Interviewer: What is the target?

Designer: Ankyrin repeat domain-containing 45 from the carp family, Cyprinidae, possibly just one domain of it. The site is a helical surface with a hydrophobic patch flanked by charged residues. Every structure and binding effect here is computed, not measured.

Interviewer: The target reads: MWGQLDTLKTLVELNADFQAINFRGEKAVDVARRYGKLDCAEYLAWAEAKQSLQAFIQDVRDVIADPEKVQGKLSKEDKTVCINTCSAKSDWIHNTKNATIQDFSEQKKHLEDVLAPILLKLNTQCEN

The starting nanobody, our first parent sequence, reads: EVQLVESGGGLVQAGGSLRLSCVASGIGAHLLNMAWYRQPPGNERDWVATIRIGRTEYADSVKGRFTVSRDNAKNTLYLQMNSLEPEDTATYYCWDDMRYIWGQGTLVTVSS

Structure prediction before any mutation:
């Protein structure tokens, strides 16, 4: 019936990159809104919010696992906080079946607030 | 409420340089995952550069000429633009990927 939406859901479930930006600087959700595909736009906005939280978690995990990026700037305690907080958010994503866009945004904000003081240590010497 | 305000735009001759600033204000404003976009006159908004934890990425059209950076003490994102070309003429926007908010924009005009 609405095979477009079902196909889109399947691609998102397979972790297709729908945050990629076309030649106009548009994400897939922007294109869907421009062409009046509101059910696809709503689903893409939801998928984008989920993928944004997952990507932030993965970015943190990748950074703290790489000695070249850490360069001795994080204590053992700092790394433990990063690991444990990321694991808690991953568990929340897995266990929460009816999360809204706002729920994902709130989890991402909480992750940012907890980790930002630690993560900002990694960027300070790259500036003048 | 977090707000982003860009500045530093203006008129510059081809081959010149400009430094754009994006100042974030408001409680909880951390500039962890940020980006620069631009909207050429009469066109759609284009991605320019992204700064994430531990990495930066650039559109092919600006690699080697533009540099994104951040000053945590000033809560400010920068875009250093060198070797400017008329094709770089656009309104430049900063984007906060953590909060999904845009700045108001700053106009850059590159004359030949």

Numbering is sequential along each chain. In the nanobody's CDR2, Ile53 rests on target Phe56, Val63 and Leu119, while Trp95 in CDR3 grazes target Lys27. Is binding predicted to loosen after I53M+W95F?

Designer: No, it stays about as tight, so the parent stands. The pose shifts, Met53 adds target Asp59 and Val60, and Phe95 has no steady partner. Either hydrophobic side chain seems to suit position 53.

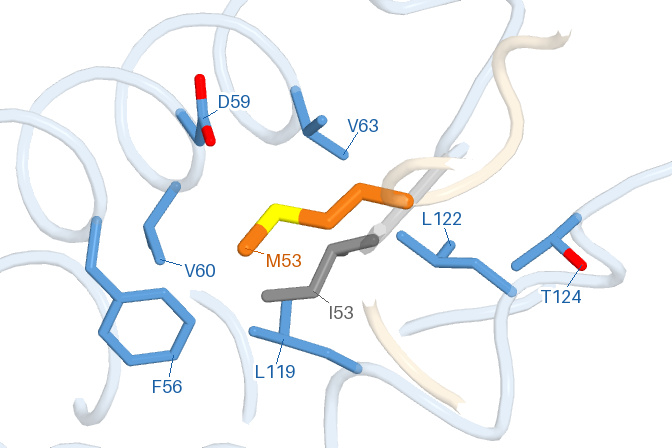
I53M near target Phe56, Val63 and Leu119, with the old side chain gray, the new one orange and target residues blue. In every panel, a dashed line is a polar contact in that particular model; the text follows the consensus of the predictions, so the two can differ.

Interviewer: Leu32 in CDR1 lies against target Phe56, Glu112, Ala116 and Leu120. Arg55 forms a salt bridge with target Asp59, and Tyr100 hydrogen-bonds to target Ser52. Is L32K+R55Y+Y100E worth pursuing?

Designer: No, it is predicted to bind worse, and no reliable pose emerges. A charge on the hydrophobic patch could be costly, but the swaps can't be separated.

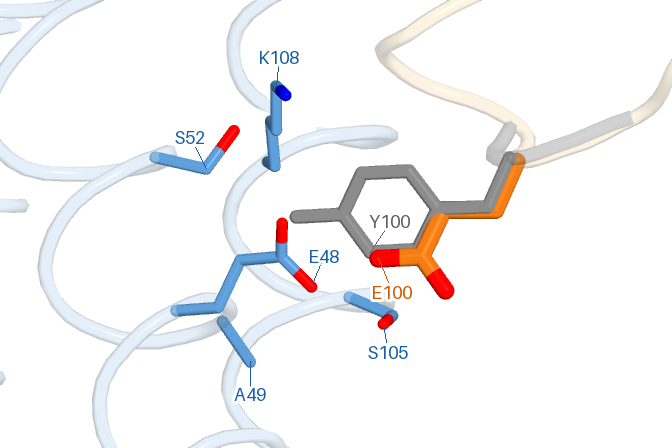
Y100E, overlaid on the parent's pose, near target Glu48, Ala49 and Ser52.

Interviewer: Is R55K+Y100V, changing that same salt bridge and hydrogen bond, bad news for binding?

Designer: Neither good nor bad, in the prediction. The pose moves, Lys55 only brushes target Asp59, and Val100 only brushes target Lys108. Neither original bond looks essential.

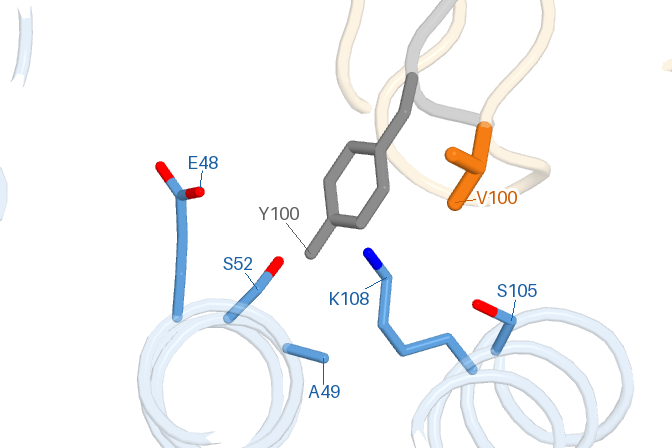
Y100V near target Glu48, Ser52 and Lys108.

Interviewer: Gly54 in CDR2 skims target Lys69 and Asn123. With G54W+W95Y+Y100N, which also changes the light Lys27 contact and the Ser52 bond, would the nanobody hold on more firmly?

Designer: No, the modelled grip is about the same. Trp54 settles against target Val63 and Lys69, while Tyr95 and Asn100 make no lasting contact. Binder Arg99 gains a salt bridge to target Asp113, but Arg52 loses its own to Asp59, and Ile53 leaves Val63. Gains and losses may cancel.

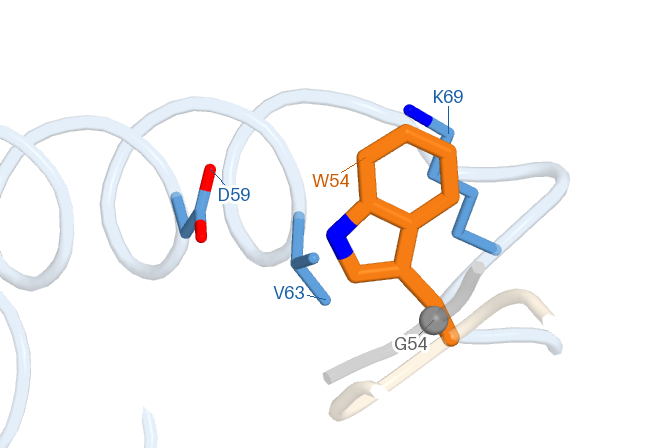
G54W near target Asp59, Val63 and Lys69.

Interviewer: In CDR3, Asp97's backbone hydrogen-bonds to target Lys108, and Met98 sits on target Phe56, Lys108 and Glu112. Will binding weaken after D97N+M98L?

Designer: No, it is predicted to be equally tight, and we keep the parent. Both new residues touch the target only faintly, so the contacts don't explain the tie.

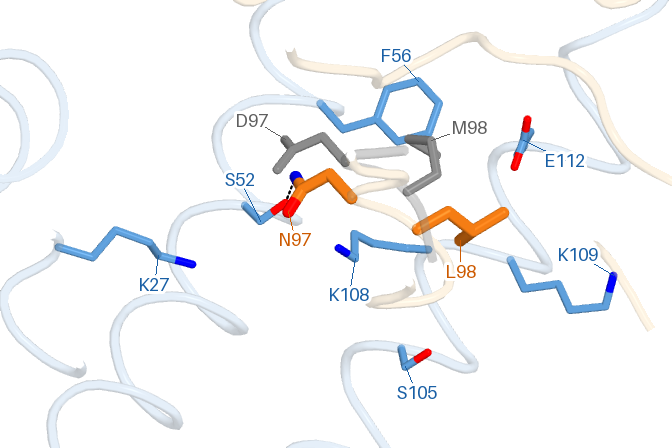
D97N+M98L near target Phe56, Lys108 and Glu112.

Interviewer: Gly28 in CDR1 grazes target Lys109 and Glu112, and Tyr100 still has its Ser52 bond. Is G28F+Y100W worth pursuing?

Designer: No, predicted binding is worse, with no dependable pose. Either bulky ring might crowd the interface, or the loop may need glycine's flexibility.

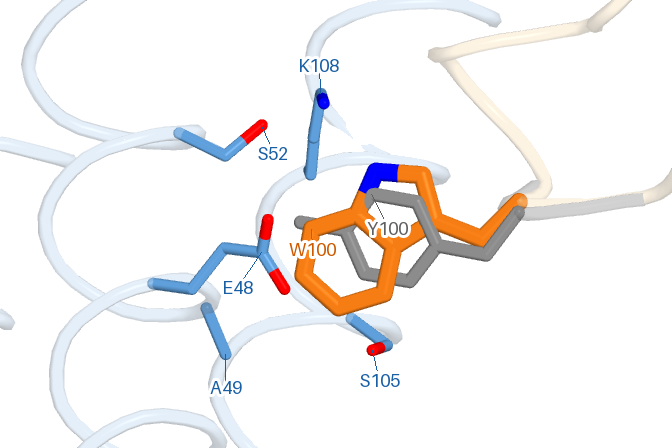
Y100W, overlaid on the parent's pose, near target Glu48, Ser52 and Lys108.

Interviewer: Arg52 and Arg55 both pair with target Asp59, and Leu32 covers the hydrophobic patch. Is L32D+R52S+R55H bad news?

Designer: Yes, binding is expected to suffer, and the design has no convincing placement. Plausibly it hurts to remove both arginines while putting an acid near the patch and target Glu112.

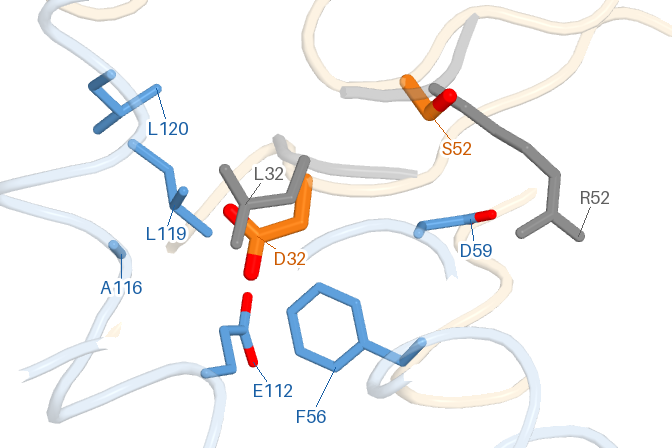
L32D and R52S, overlaid on the parent's pose, near target Phe56, Asp59 and Glu112.

Interviewer: Besides Leu32, Met98 also touches target Phe56, and Asn33 brushes target Phe56 and Asp59. Would L32F+N33Y+M98F give a firmer hold?

Designer: Yes, a firmer predicted hold, and this becomes the parent sequence. Phe32 covers target Glu112, Ala116, Leu119 and Leu120. Tyr33 leans on Phe56 and hydrogen-bonds to Asp59, while Phe98 keeps methionine's partners. Broad rings probably bury more of the hydrophobic surface, though no single swap can claim the credit.

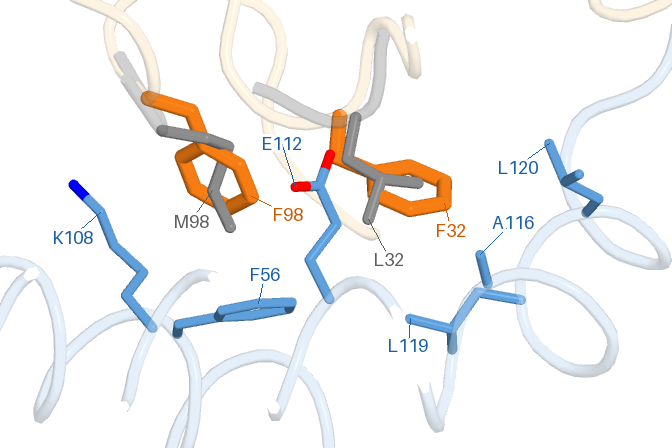
L32F and M98F near target Phe56, Glu112, Leu119 and Leu120.

Interviewer: Phe32 now has those contacts, and Gly28 just reaches target Glu112. Will binding be looser after G28K+F32P?

Designer: Yes, looser in the model, so the parent stays. The pose shifts, leaving Lys28 grazing target Leu120 and Pro32 grazing Glu112. Proline likely covers too little of the patch and may bend the loop.

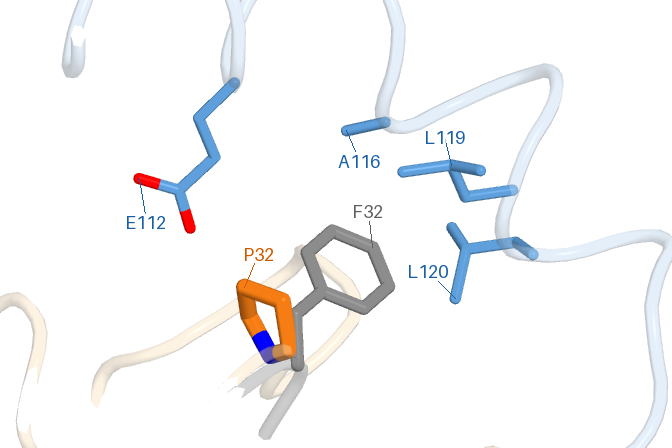
F32P near target Glu112, Ala116, Leu119 and Leu120.

Interviewer: Tyr33 engages target Phe56 and Asp59, while Asp97 now only skims target Lys108. Is Y33N+D97N worth pursuing?

Designer: Yes, it is predicted to bind better and becomes the parent. The restored Asn33 has no steady contact, and Asn97 lightly touches target Gln19, Lys27, Ser52 and Lys108. In the shifted pose, binder Phe32 reaches target Phe56, which may explain the gain. Tyr33 appears dispensable, but D97N was also part of an earlier tie, so its own contribution is unclear.

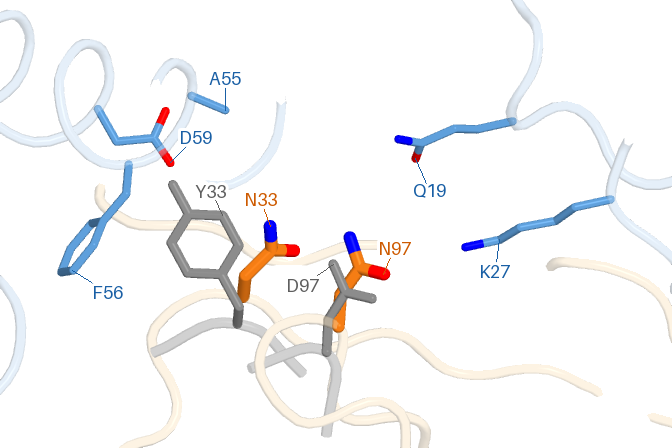
Y33N+D97N near target Gln19, Lys27, Phe56 and Asp59.

Interviewer: Gly54's backbone now hydrogen-bonds to target Lys69, and Tyr100 rests on target Glu48. Is G54S+Y100L bad news?

Designer: No, the prediction is good news, and this is the new parent. Ser54 keeps the Lys69 bond, touches target Val63, and bonds to Asp59 through both backbone and side chain. Leu100 lies against target Glu48 and Ala49. As the pose shifts, binder Ile53 gains a backbone bond to Asp59 and contact with Leu119, and Asn97 a backbone bond to Ser52. Binder Arg52 loses its salt bridge, and Phe32 leaves Glu112. A small hydroxyl may help CDR2 nestle around the target's carboxylate, though Leu100 could contribute too.

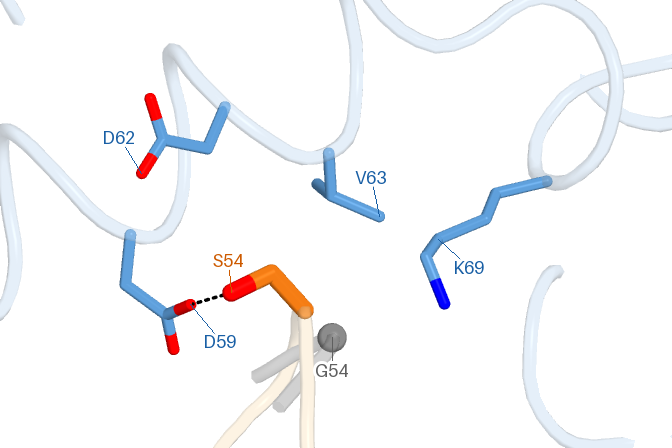
G54S near target Asp59, Val63 and Lys69.

Interviewer: Ser54 holds that network. Phe98 lies on target Phe56, Lys108 and Glu112, with backbone bonds to Ser52 and Lys108. Would S54I+F98A hold more firmly?

Designer: No, about as firmly by prediction, so the parent stays. The pose shifts, and Ile54 touches target Val63 and Lys69 without hydrogen bonds. Ala98 touches Lys108, and its backbone bonds to target Ser105. Binder Ile53 loses several contacts, but Arg52 regains its salt bridge and Arg99 reaches target Lys109, perhaps compensating.

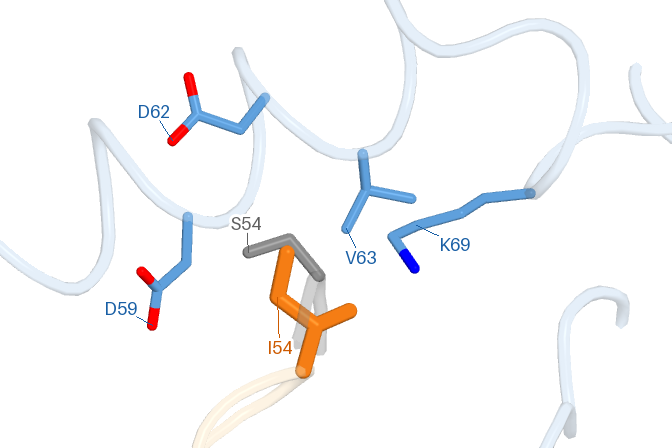
S54I near target Asp59, Val63 and Lys69.

Interviewer: From the same Ser54 and Phe98 contacts, will binding loosen after S54T+F98G?

Designer: Yes, it is predicted to be far looser. The pose moves, Thr54 touches target Val63 and Lys69 without serine's bonds, and Gly98 hardly meets the target. The previous design also gave up the ring and those bonds, so their loss alone can't explain this. Glycine may leave CDR3 too floppy.

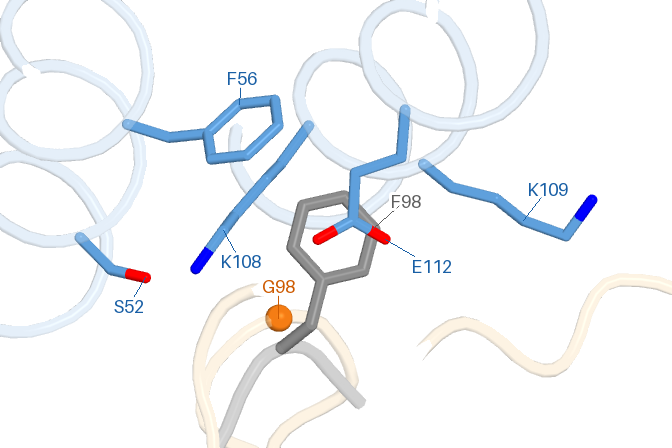
F98G near target Ser52, Phe56, Lys108 and Glu112.

Interviewer: Ala29 in CDR1 brushes target Glu112, and Arg55 now only grazes target Asp62. Is A29T+R55L worth pursuing?

Designer: Not for binding, which is predicted to be about unchanged. Thr29 still brushes Glu112, and Leu55 has no steady partner. Binder Ile53 and Ser54 lose their backbone bonds to Asp59 as Arg52 regains its salt bridge. Both swapped positions seem peripheral.

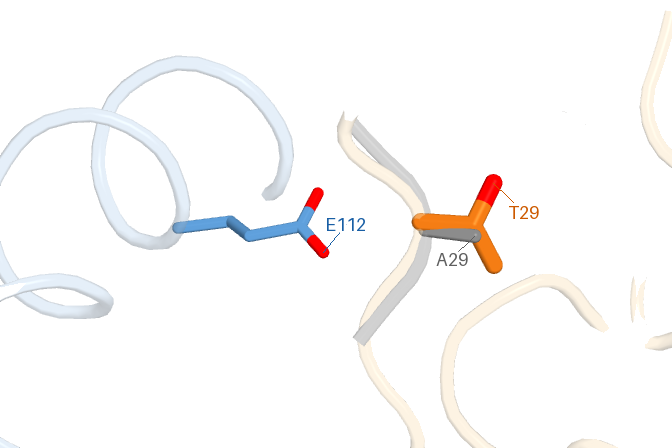
A29T near target Glu112.

Interviewer: Phe32 covers target Phe56, Ala116, Leu119 and Leu120, and Phe98 also meets Phe56, next to target Lys108. Is F32Y+F98R bad news?

Designer: Yes, very bad for predicted binding, and no trustworthy pose remains. Tyrosine might push a hydroxyl into the hydrophobic patch, or arginine might be repelled by Lys108.

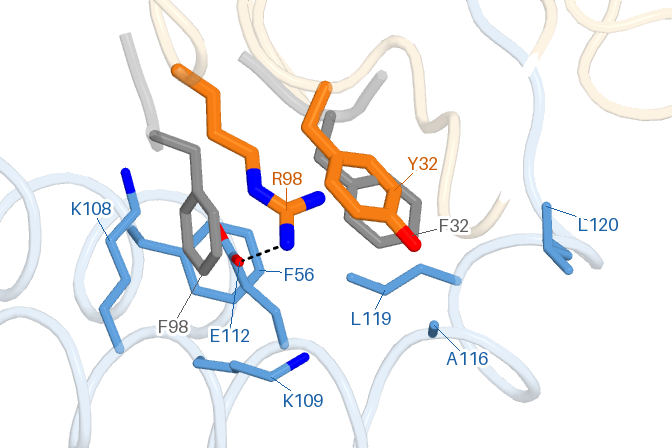
F32Y+F98R near target Phe56, Lys108, Leu119 and Leu120.

Interviewer: Gly28 skims target Glu112, Thr50 in CDR2 has no regular contact, and Leu100 sits on target Glu48 and Ala49. Would G28D+T50P+L100F hold more firmly?

Designer: No, much less firmly in the prediction, with no reliable pose. Aspartate could repel Glu112, and proline could distort the nanobody's fold. Phe100 needn't be responsible, since tyrosine fitted there earlier.

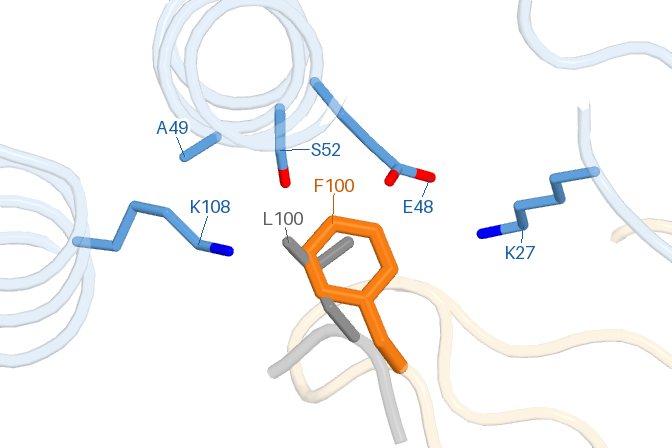
L100F near target Glu48, Ala49 and Ser52.

Interviewer: Which design is best overall?

Designer: The one carrying L32F+G54S+D97N+M98F+Y100L. It is predicted to bind far better than the start, with moderate confidence in the interface.

Its sequence is: EVQLVESGGGLVQAGGSLRLSCVASGIGAHLFNMAWYRQPPGNERDWVATIRISRTEYADSVKGRFTVSRDNAKNTLYLQMNSLEPEDTATYYCWDNFRLIWGQGTLVTVSS

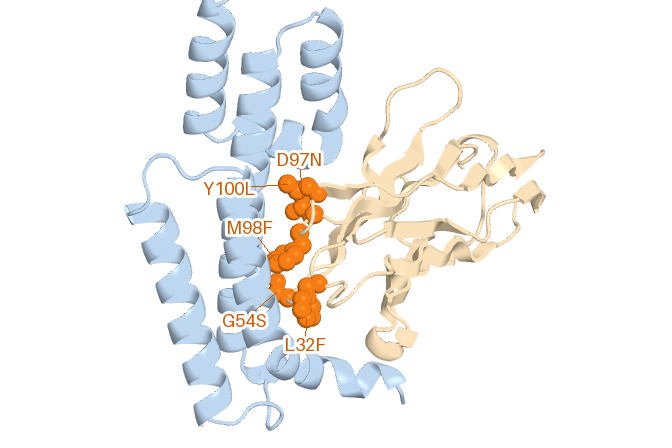
The whole final complex, with the target pale blue, the binder pale orange and side chains that differ from the start as orange spheres.

Interviewer: So what does this target want from a binder?

Designer: The predictions favor hydrophobic cover for target Phe56, Val63, Ala116, Leu119 and Leu120, supplied by binder Phe32, Ile53 and Phe98. Methionine also seems acceptable at 53, and position 98 tolerated smaller nonpolar residues in some designs.

Around that patch, they favor partners for the target's acids: binder Ser54 and the Ile53 backbone for Asp59, and His30 and Arg99 for Glu112. Binder Asn97 and Phe98 add backbone bonds to target Ser52, and Leu100 suits target Glu48 and Ala49. Binder Arg55 looks replaceable.

They disfavor designs with a charge, proline or tyrosine at binder position 32, glycine or arginine at 98, proline at 50, or a replacement for Gly28. Each of those came with other swaps, so they are suspects rather than proven causes.